Interviewer: The target is a peptidase A2 domain-containing protein from Nitrososphaerota, possibly just one domain of it: MTIEGRLISGWLPFIYAKFICDQLQVNRDILLVVDTGTTITTINEFDARQMKIDYSKLTKNQDSLGIGGSAQSYLAESCHLYFGEGIESVDVKPVKFLRQINVEKPDQERYPSLLGMDVLRNYKISFAESKVILEKSVLE

The starting minibinder is: MSKEEQAFEDGVYLLRFLMELKGVSDEEFFNEARSRLRALSNELESKGKSIRRIIKELAVAANELVAIYKAEHN

A model of the two together, with the target as the first chain:
Amino acid sequence: MTIEGRLISGWLPFIYAKFICDQLQVNRDILLVVDTGTTITTINEFDARQMKIDYSKLTKNQDSLGIGGSAQSYLAESCHLYFGEGIESVDVKPVKFLRQINVEKPDQERYPSLLGMDVLRNYKISFAESKVILEKSVLE
Amino acid sequence: MSKEEQAFEDGVYLLRFLMELKGVSDEEFFNEARSRLRALSNELESKGKSIRRIIKELAVAANELVAIYKAEHN
Repeated sequence: MTIEGRLISGWLPFIYAKFICDQLQVNRDILLVVDTGTTITTINEFDARQMKIDYSKLTKNQDSLGIGGSAQSYLAESCHLYFGEGIESVDVKPVKFLRQINVEKPDQERYPSLLGMDVLRNYKISFAESKVILEKSVLE
Repeated sequence: MSKEEQAFEDGVYLLRFLMELKGVSDEEFFNEARSRLRALSNELESKGKSIRRIIKELAVAANELVAIYKAEHN
């Protein structure tokens, strides 16, 4: 099983996936940047707004000051990512959602939604020309 | 081509890719979105942001623009 994404400028790898979380009534395509420096897969605020996330249904993360202290993070416990138009699926527990809480910092860096090590640890990651490839280890 | 110009062109490439992936062929939208990506790139460059930061922000912006367009034309 392989998941294929694109590699921009030789270093920015991203993957298109369908994100489903039934408890939040979310079924939506999202673009995820592959980020081995992130532990928990994270949905940025723009994607969360497009999903119309009801943050009152989520657990506030106690250590969750965002980058620059202007975003709060919240956790959802049972979500799924589908890749390759459903050929490969992954349970993601938890998923982190960002919410901007301080409009006084309008120049906050925009961050993409991130596919983190919680998912990536289960794959071999390779880069070739303009592609990023995730291959599931069949021997483990 | 400068690294900044390459970063902008990479952002435009991603915009085209996302439009194709989502079935968007609107030329007027593309031209407007491209112009917005250029403005963002210039702004970040003028603020001294790194090439890596510029590319990442252009990618986020391209995704946002296509998503908004799809929401308005569904």

Designer: All structures and outcomes here are computed predictions, not measurements.

Interviewer: How does the binder fare with Y13W/I55V?

Designer: Computed binding goes up, and this variant becomes the parent sequence. In binder helix 1, Tyr13 hydrogen-bonds to the target's Arg6 and touches its Ile8, whereas tryptophan lies against target Arg6 and Phe14. In helix 3, valine keeps isoleucine's contact with target Trp11. The broader ring may suit that surface, but neither mutation is tested alone.

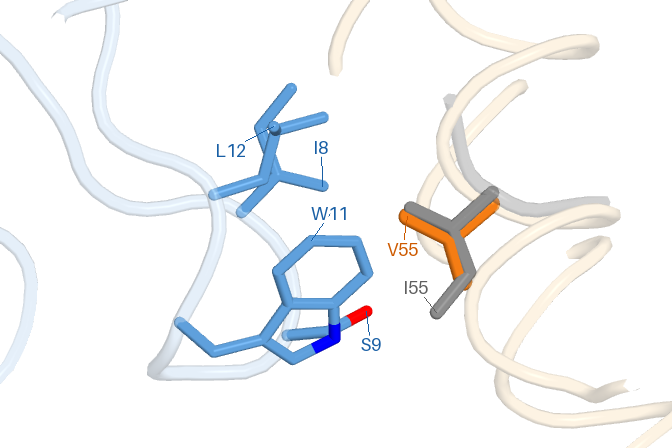
I55V near target Ile8, Ser9, Trp11 and Leu12, with the old side chain gray, the new one orange and target residues blue. Only one of the repeated predictions is pictured each time, with dashes for its possible hydrogen bonds; the text goes by what most predictions agree on, which may be fewer bonds.

Interviewer: What about K22A, in helix 1?

Designer: It is predicted to be harmless but no help, so the parent sequence stays. Alanine gives up lysine's hydrogen bond and packing with target Tyr16. Binder Leu18 gains contact with that tyrosine and target Leu31, which may compensate.

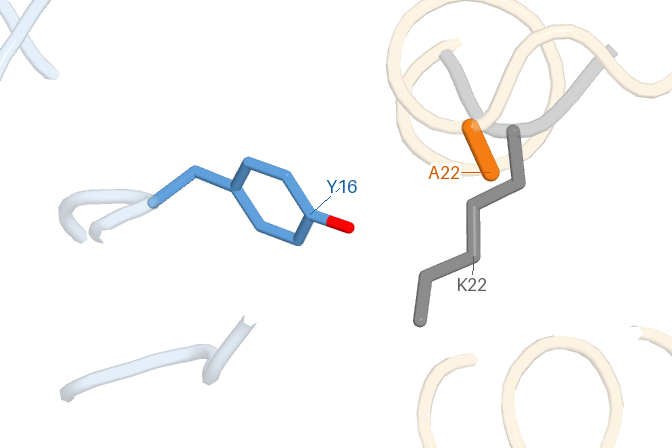
K22A beside target Tyr16.

Interviewer: And E57Q/A61P, in helix 3?

Designer: The pair is expected to hurt and is dropped. Gln57 removes a like-charge pairing with target Glu109 and hydrogen-bonds to the backbone of target Arg110. However, Pro61 loses alanine's faint contact with that arginine, and binder Arg53 stops resting against target Glu109. Proline tends to disrupt helices, making it the likelier cause, though it isn't isolated.

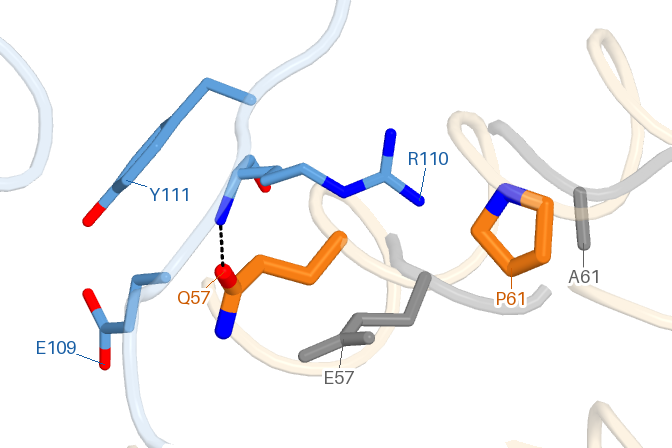
E57Q/A61P with target Glu109, Arg110 and Tyr111.

Interviewer: What does E64F do?

Designer: Computed binding goes down sharply, so the binder keeps Glu64. This helix 3 glutamate lies against target Phe46 and forms a salt bridge with target Arg110. Phenylalanine cannot supply that charge, which may explain the drop. The variant has no reliably predicted placement on the target, so its new contacts are unknown.

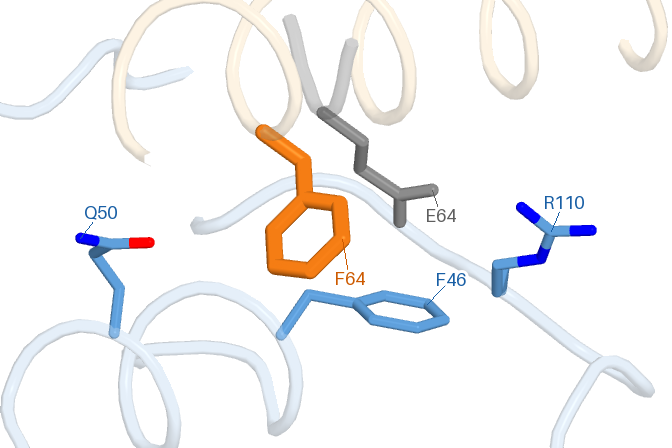
E64F with target Phe46, Gln50 and Arg110.

Interviewer: How about L21K/K22Q, in helix 1?

Designer: Together they are predicted to be helpful, and both enter the parent sequence. Lys21 rests against target Tyr16 as leucine does, while Gln22 loses the hydrogen bond to that ring and only grazes it. Binder Phe17 and Leu18 gain contact with the same tyrosine, and Leu18 also meets target Leu31. The benefit may come from these neighbours settling more closely.

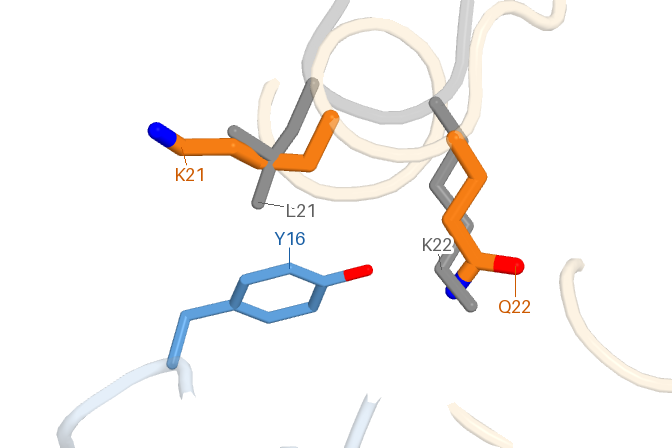
L21K/K22Q beside target Tyr16.

Interviewer: What happens with A59V?

Designer: Computed binding goes up, and valine is carried forward. Alanine at this helix 3 position just brushes target Leu12, while valine reaches lightly toward target Ile8, Leu12 and Leu31. Binder Lys56 and Val60 gain contacts with target Trp11 and Tyr111, respectively, though binder Leu18 and Val55 lose some. A little more nonpolar bulk plausibly fits this hydrophobic patch better.

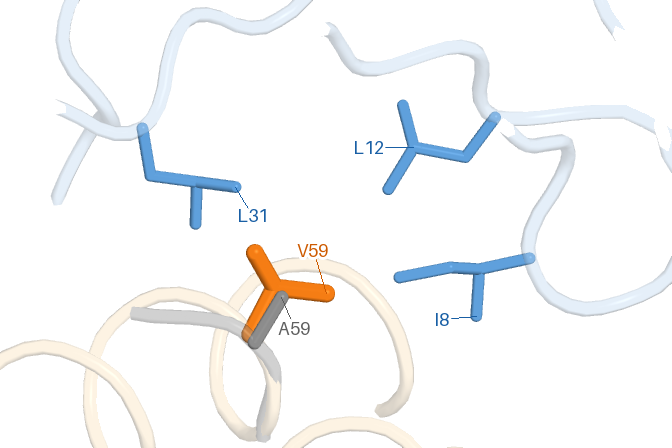
A59V among target Ile8, Leu12 and Leu31.

Interviewer: And E57A, on the same helix?

Designer: Computed binding is about level, so the parent sequence stands. In this background, Glu57 forms a salt bridge with target Arg110 and a hydrogen bond to its backbone. Alanine makes no lasting contact, and binder Arg53 loses its hydrogen bond to the backbone of target Asp107. These polar links may add little, perhaps because water can replace them.

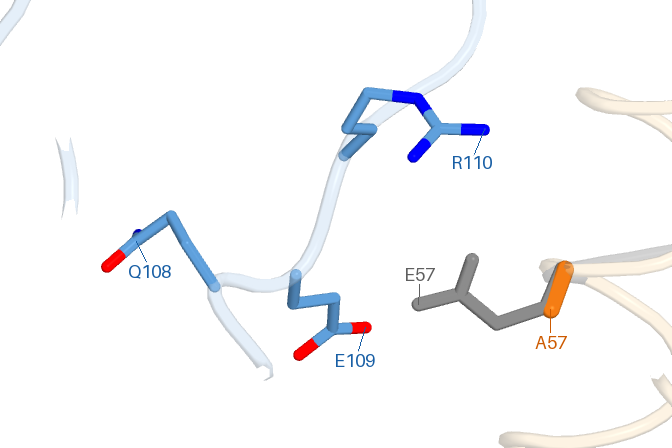
E57A near target Gln108, Glu109 and Arg110.

Interviewer: What is the prediction for D10E/R53W?

Designer: It is expected to hurt, and neither mutation is kept. In helix 1, Glu10 preserves aspartate's contacts with target Ile8 and Ser9 and adds a hydrogen bond to the serine's backbone. In helix 3, Arg53 bonds to the backbone of target Asp107 and lies against target Glu109, but tryptophan only skims that loop. Losing arginine beside acidic residues is a plausible cause, although the two effects aren't separated.

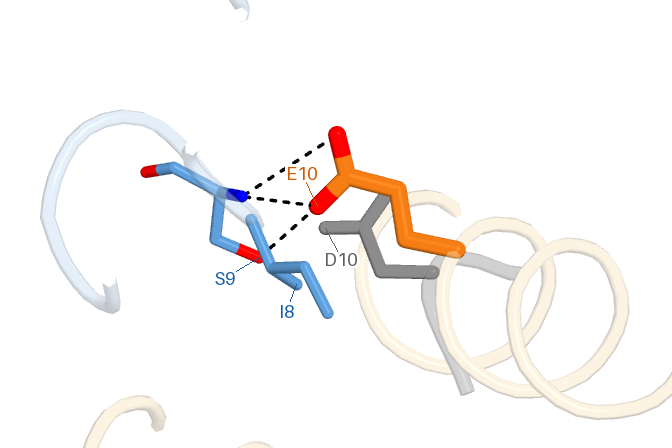
D10E beside target Ile8 and Ser9.

Interviewer: What about F17M, in helix 1?

Designer: Computed binding goes down, so Phe17 stays. Its ring contacts both Phe14 and Tyr16 of the target, while methionine holds only Phe14. Binder Lys56 also loses contact with target Trp11. A flat ring probably spans the two target aromatics better than a flexible chain.

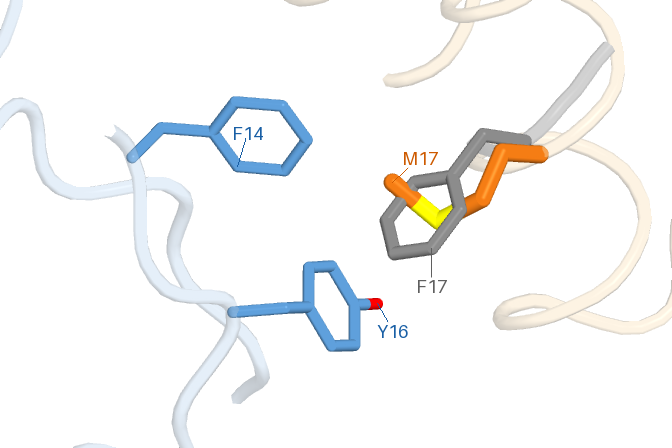
F17M with target Phe14 and Tyr16.

Interviewer: How does K56I fare?

Designer: This helix 3 mutation is expected to help and joins the parent sequence. Lysine lies against target Trp11 and Leu12, whereas isoleucine makes only light contact with those and with target Arg110 and Pro112. The gain may be indirect. Binder Arg53 trades its bond to target Asp107 for a salt bridge with Glu109 and hydrogen bonds to Tyr111 and the Arg110 backbone, all in the same target loop. Binder Asp10 meanwhile loses touch with target Ile8.

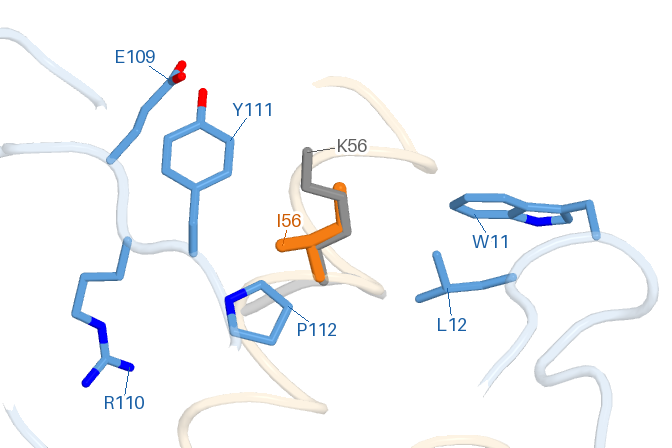
K56I with target Trp11, Leu12 and Glu109 through Pro112.

Interviewer: And Q22S, back in helix 1?

Designer: It is predicted to be harmless, with no gain to carry forward. Glutamine and serine both merely graze target Tyr16, so there seems to be little to lose by shortening the side chain.

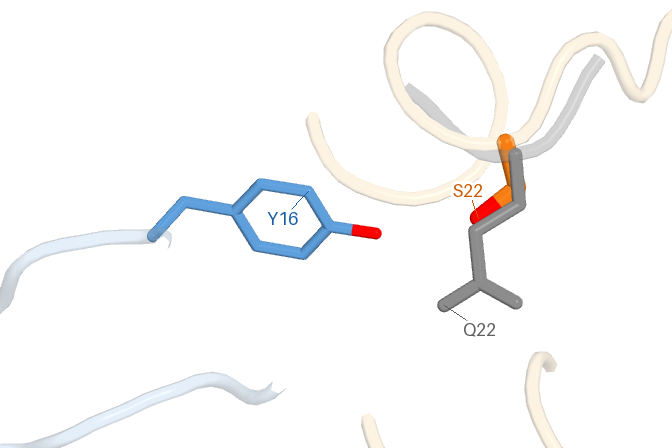
Q22S beside target Tyr16.

Interviewer: What comes of W13M/V59E?

Designer: The pair is predicted to be very harmful and is discarded. Met13 loses tryptophan's contacts with target Arg6 and Phe14, although binder Phe17 now reaches that arginine. Glu59 presses against target Ile8 and Leu31, putting a charge on a nonpolar patch that valine touches lightly. Binder Arg53 also loses its salt bridge to target Glu109 and hydrogen bond to target Tyr111. The missing ring, the cost of stripping water from glutamate, or both could be responsible.

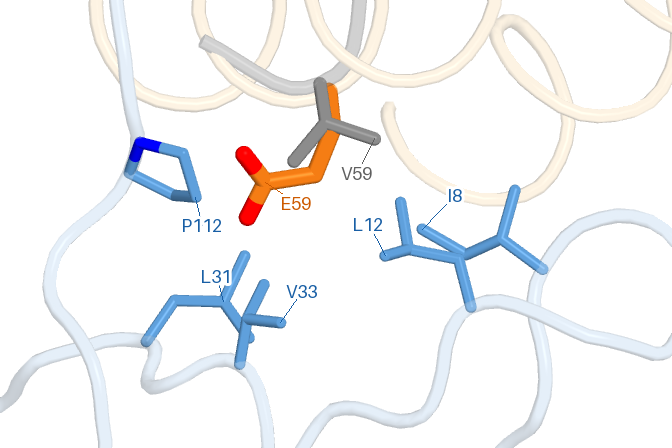
V59E among target Ile8, Leu12, Leu31, Val33 and Pro112.

Interviewer: What does L18N do?

Designer: Computed binding goes down, and the parent sequence keeps leucine. From helix 1, Leu18 nestles against target Tyr16 and Leu31, which asparagine hardly reaches. A polar amide is probably a poor match for that hydrophobic surface.

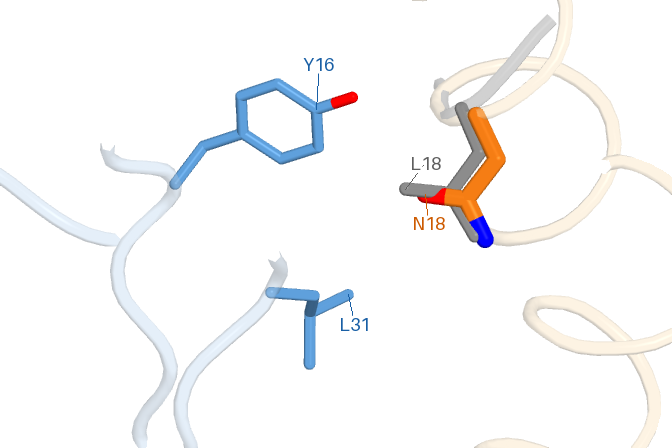
L18N with target Tyr16 and Leu31.

Interviewer: How about R52I/I68M, in helix 3?

Designer: Computed binding is essentially unchanged, and neither is adopted. Position 52 still contacts target Trp11, position 68 still contacts target Phe46, and binder Val59 sits more firmly against target Ile8. The replacements appear to offer those rings comparable nonpolar surface.

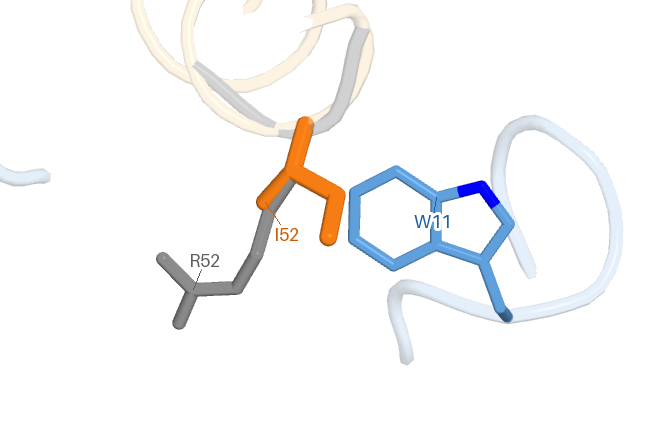
R52I beside target Trp11.

Interviewer: And Q22M?

Designer: It is expected neither to help nor to hurt, so glutamine stays. Methionine makes the same glancing contact with target Tyr16, suggesting that this position cares little about polarity.

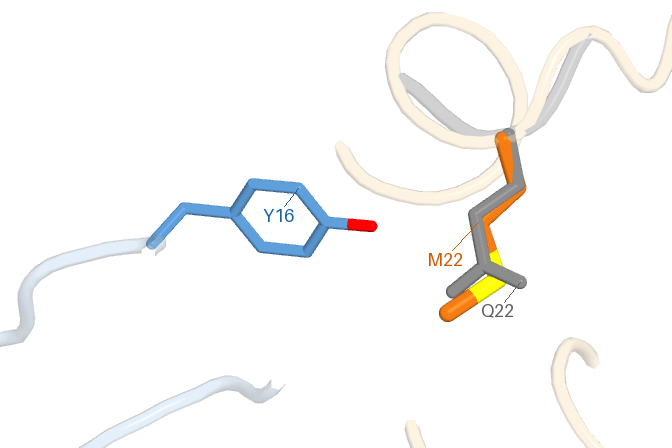
Q22M beside target Tyr16.

Interviewer: What happens with E57L/N63K, in helix 3?

Designer: This variant is predicted to be harmful and is set aside. Leu57 gives up glutamate's polar bonds to target Arg110. Lys63 replaces asparagine's hydrogen bond to target Asp47 with a salt bridge and touches target Leu31. Binder Asp10 and Ile56 gain some packing, but salt bridges vanish between binder Lys47 and target Asp107, and between binder Arg53 and target Glu109. Since E57A is tolerated in an earlier parent sequence, losing glutamate alone seems an unlikely explanation. The wider loss of loop contacts may matter, but neither mutation can be singled out.

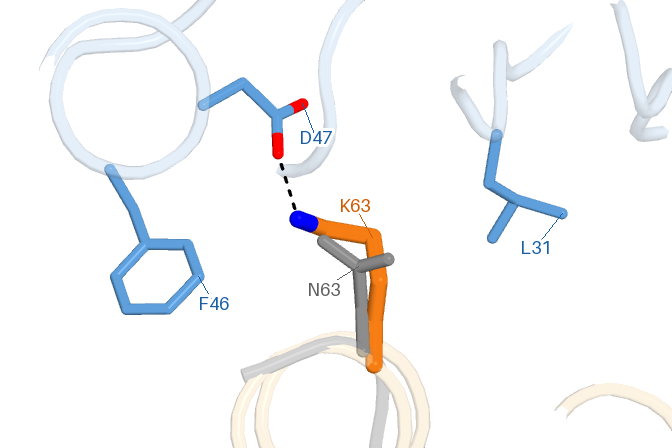
N63K with target Leu31, Phe46 and Asp47.

Interviewer: What about K21M/N63W?

Designer: Computed binding holds about steady, leaving the parent sequence as it is. Met21 keeps lysine's contact with target Tyr16. Trp63 retains a hydrogen bond to target Asp47 and spreads across target Asp29, Ile30, Leu31 and Phe46. Binder Leu14, Phe17 and Ala67, however, lose contact with target Leu31, Tyr16 and Gln50, respectively, so the gains and losses may cancel.

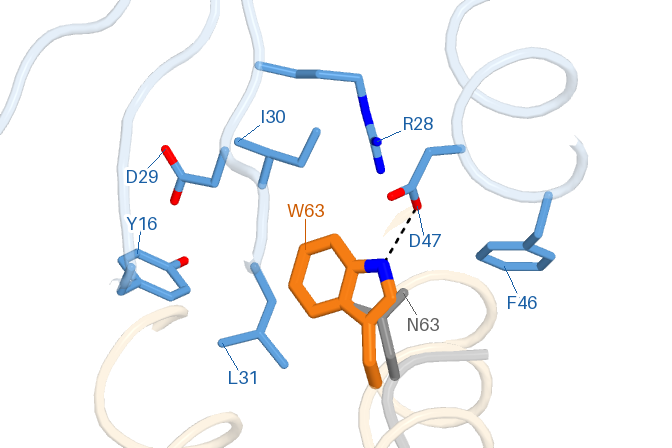
N63W with target Asp29, Ile30, Leu31, Phe46 and Asp47.

Interviewer: Which design comes out best overall?

Designer: The one carrying Y13W/L21K/K22Q/I55V/K56I/A59V. Its computed binding is far above that of the start, and its interface is predicted with confidence. Its sequence is: MSKEEQAFEDGVWLLRFLMEKQGVSDEEFFNEARSRLRALSNELESKGKSIRRIVIELVVAANELVAIYKAEHN

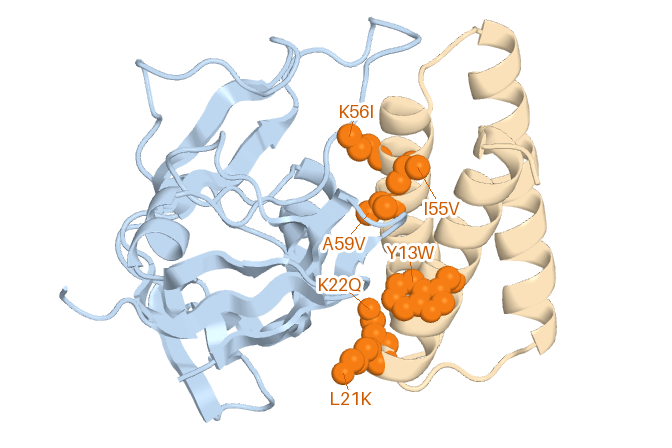
The whole final complex, with the target pale blue, the binder pale orange and side chains that differ from the start as orange spheres.

Interviewer: So what does this target want from a binder?

Designer: On helix 1, the predictions favor aromatic and nonpolar side chains. Binder Trp13 covers target Arg6 and Phe14, binder Phe17 spans target Phe14 and Tyr16, and binder Leu14 and Leu18 both reach target Leu31. On either side, binder Asp10 hydrogen-bonds to target Ser9 and binder Lys21 rests against target Tyr16.

On helix 3, they favor branched nonpolar residues at 56 and 59, with binder Val60 against the target loop from Arg110 to Pro112. They also favor matching that loop's charges, with binder Arg53 facing target Glu109 and binder Glu64 facing target Arg110. Binder position 22 accepts varied side chains, 57 tolerates alanine, and 52 and 68 tolerate a pair of nonpolar replacements.

The predictions argue against putting phenylalanine at binder position 64, removing the ring at 17 or making 18 polar. With less certainty, because the mutations come in pairs, they also disfavor methionine at 13, tryptophan at 53, a negative charge at 59 and proline at 61. Extra contacts alone, as at 63, need not raise computed binding when other parts of the interface lose theirs.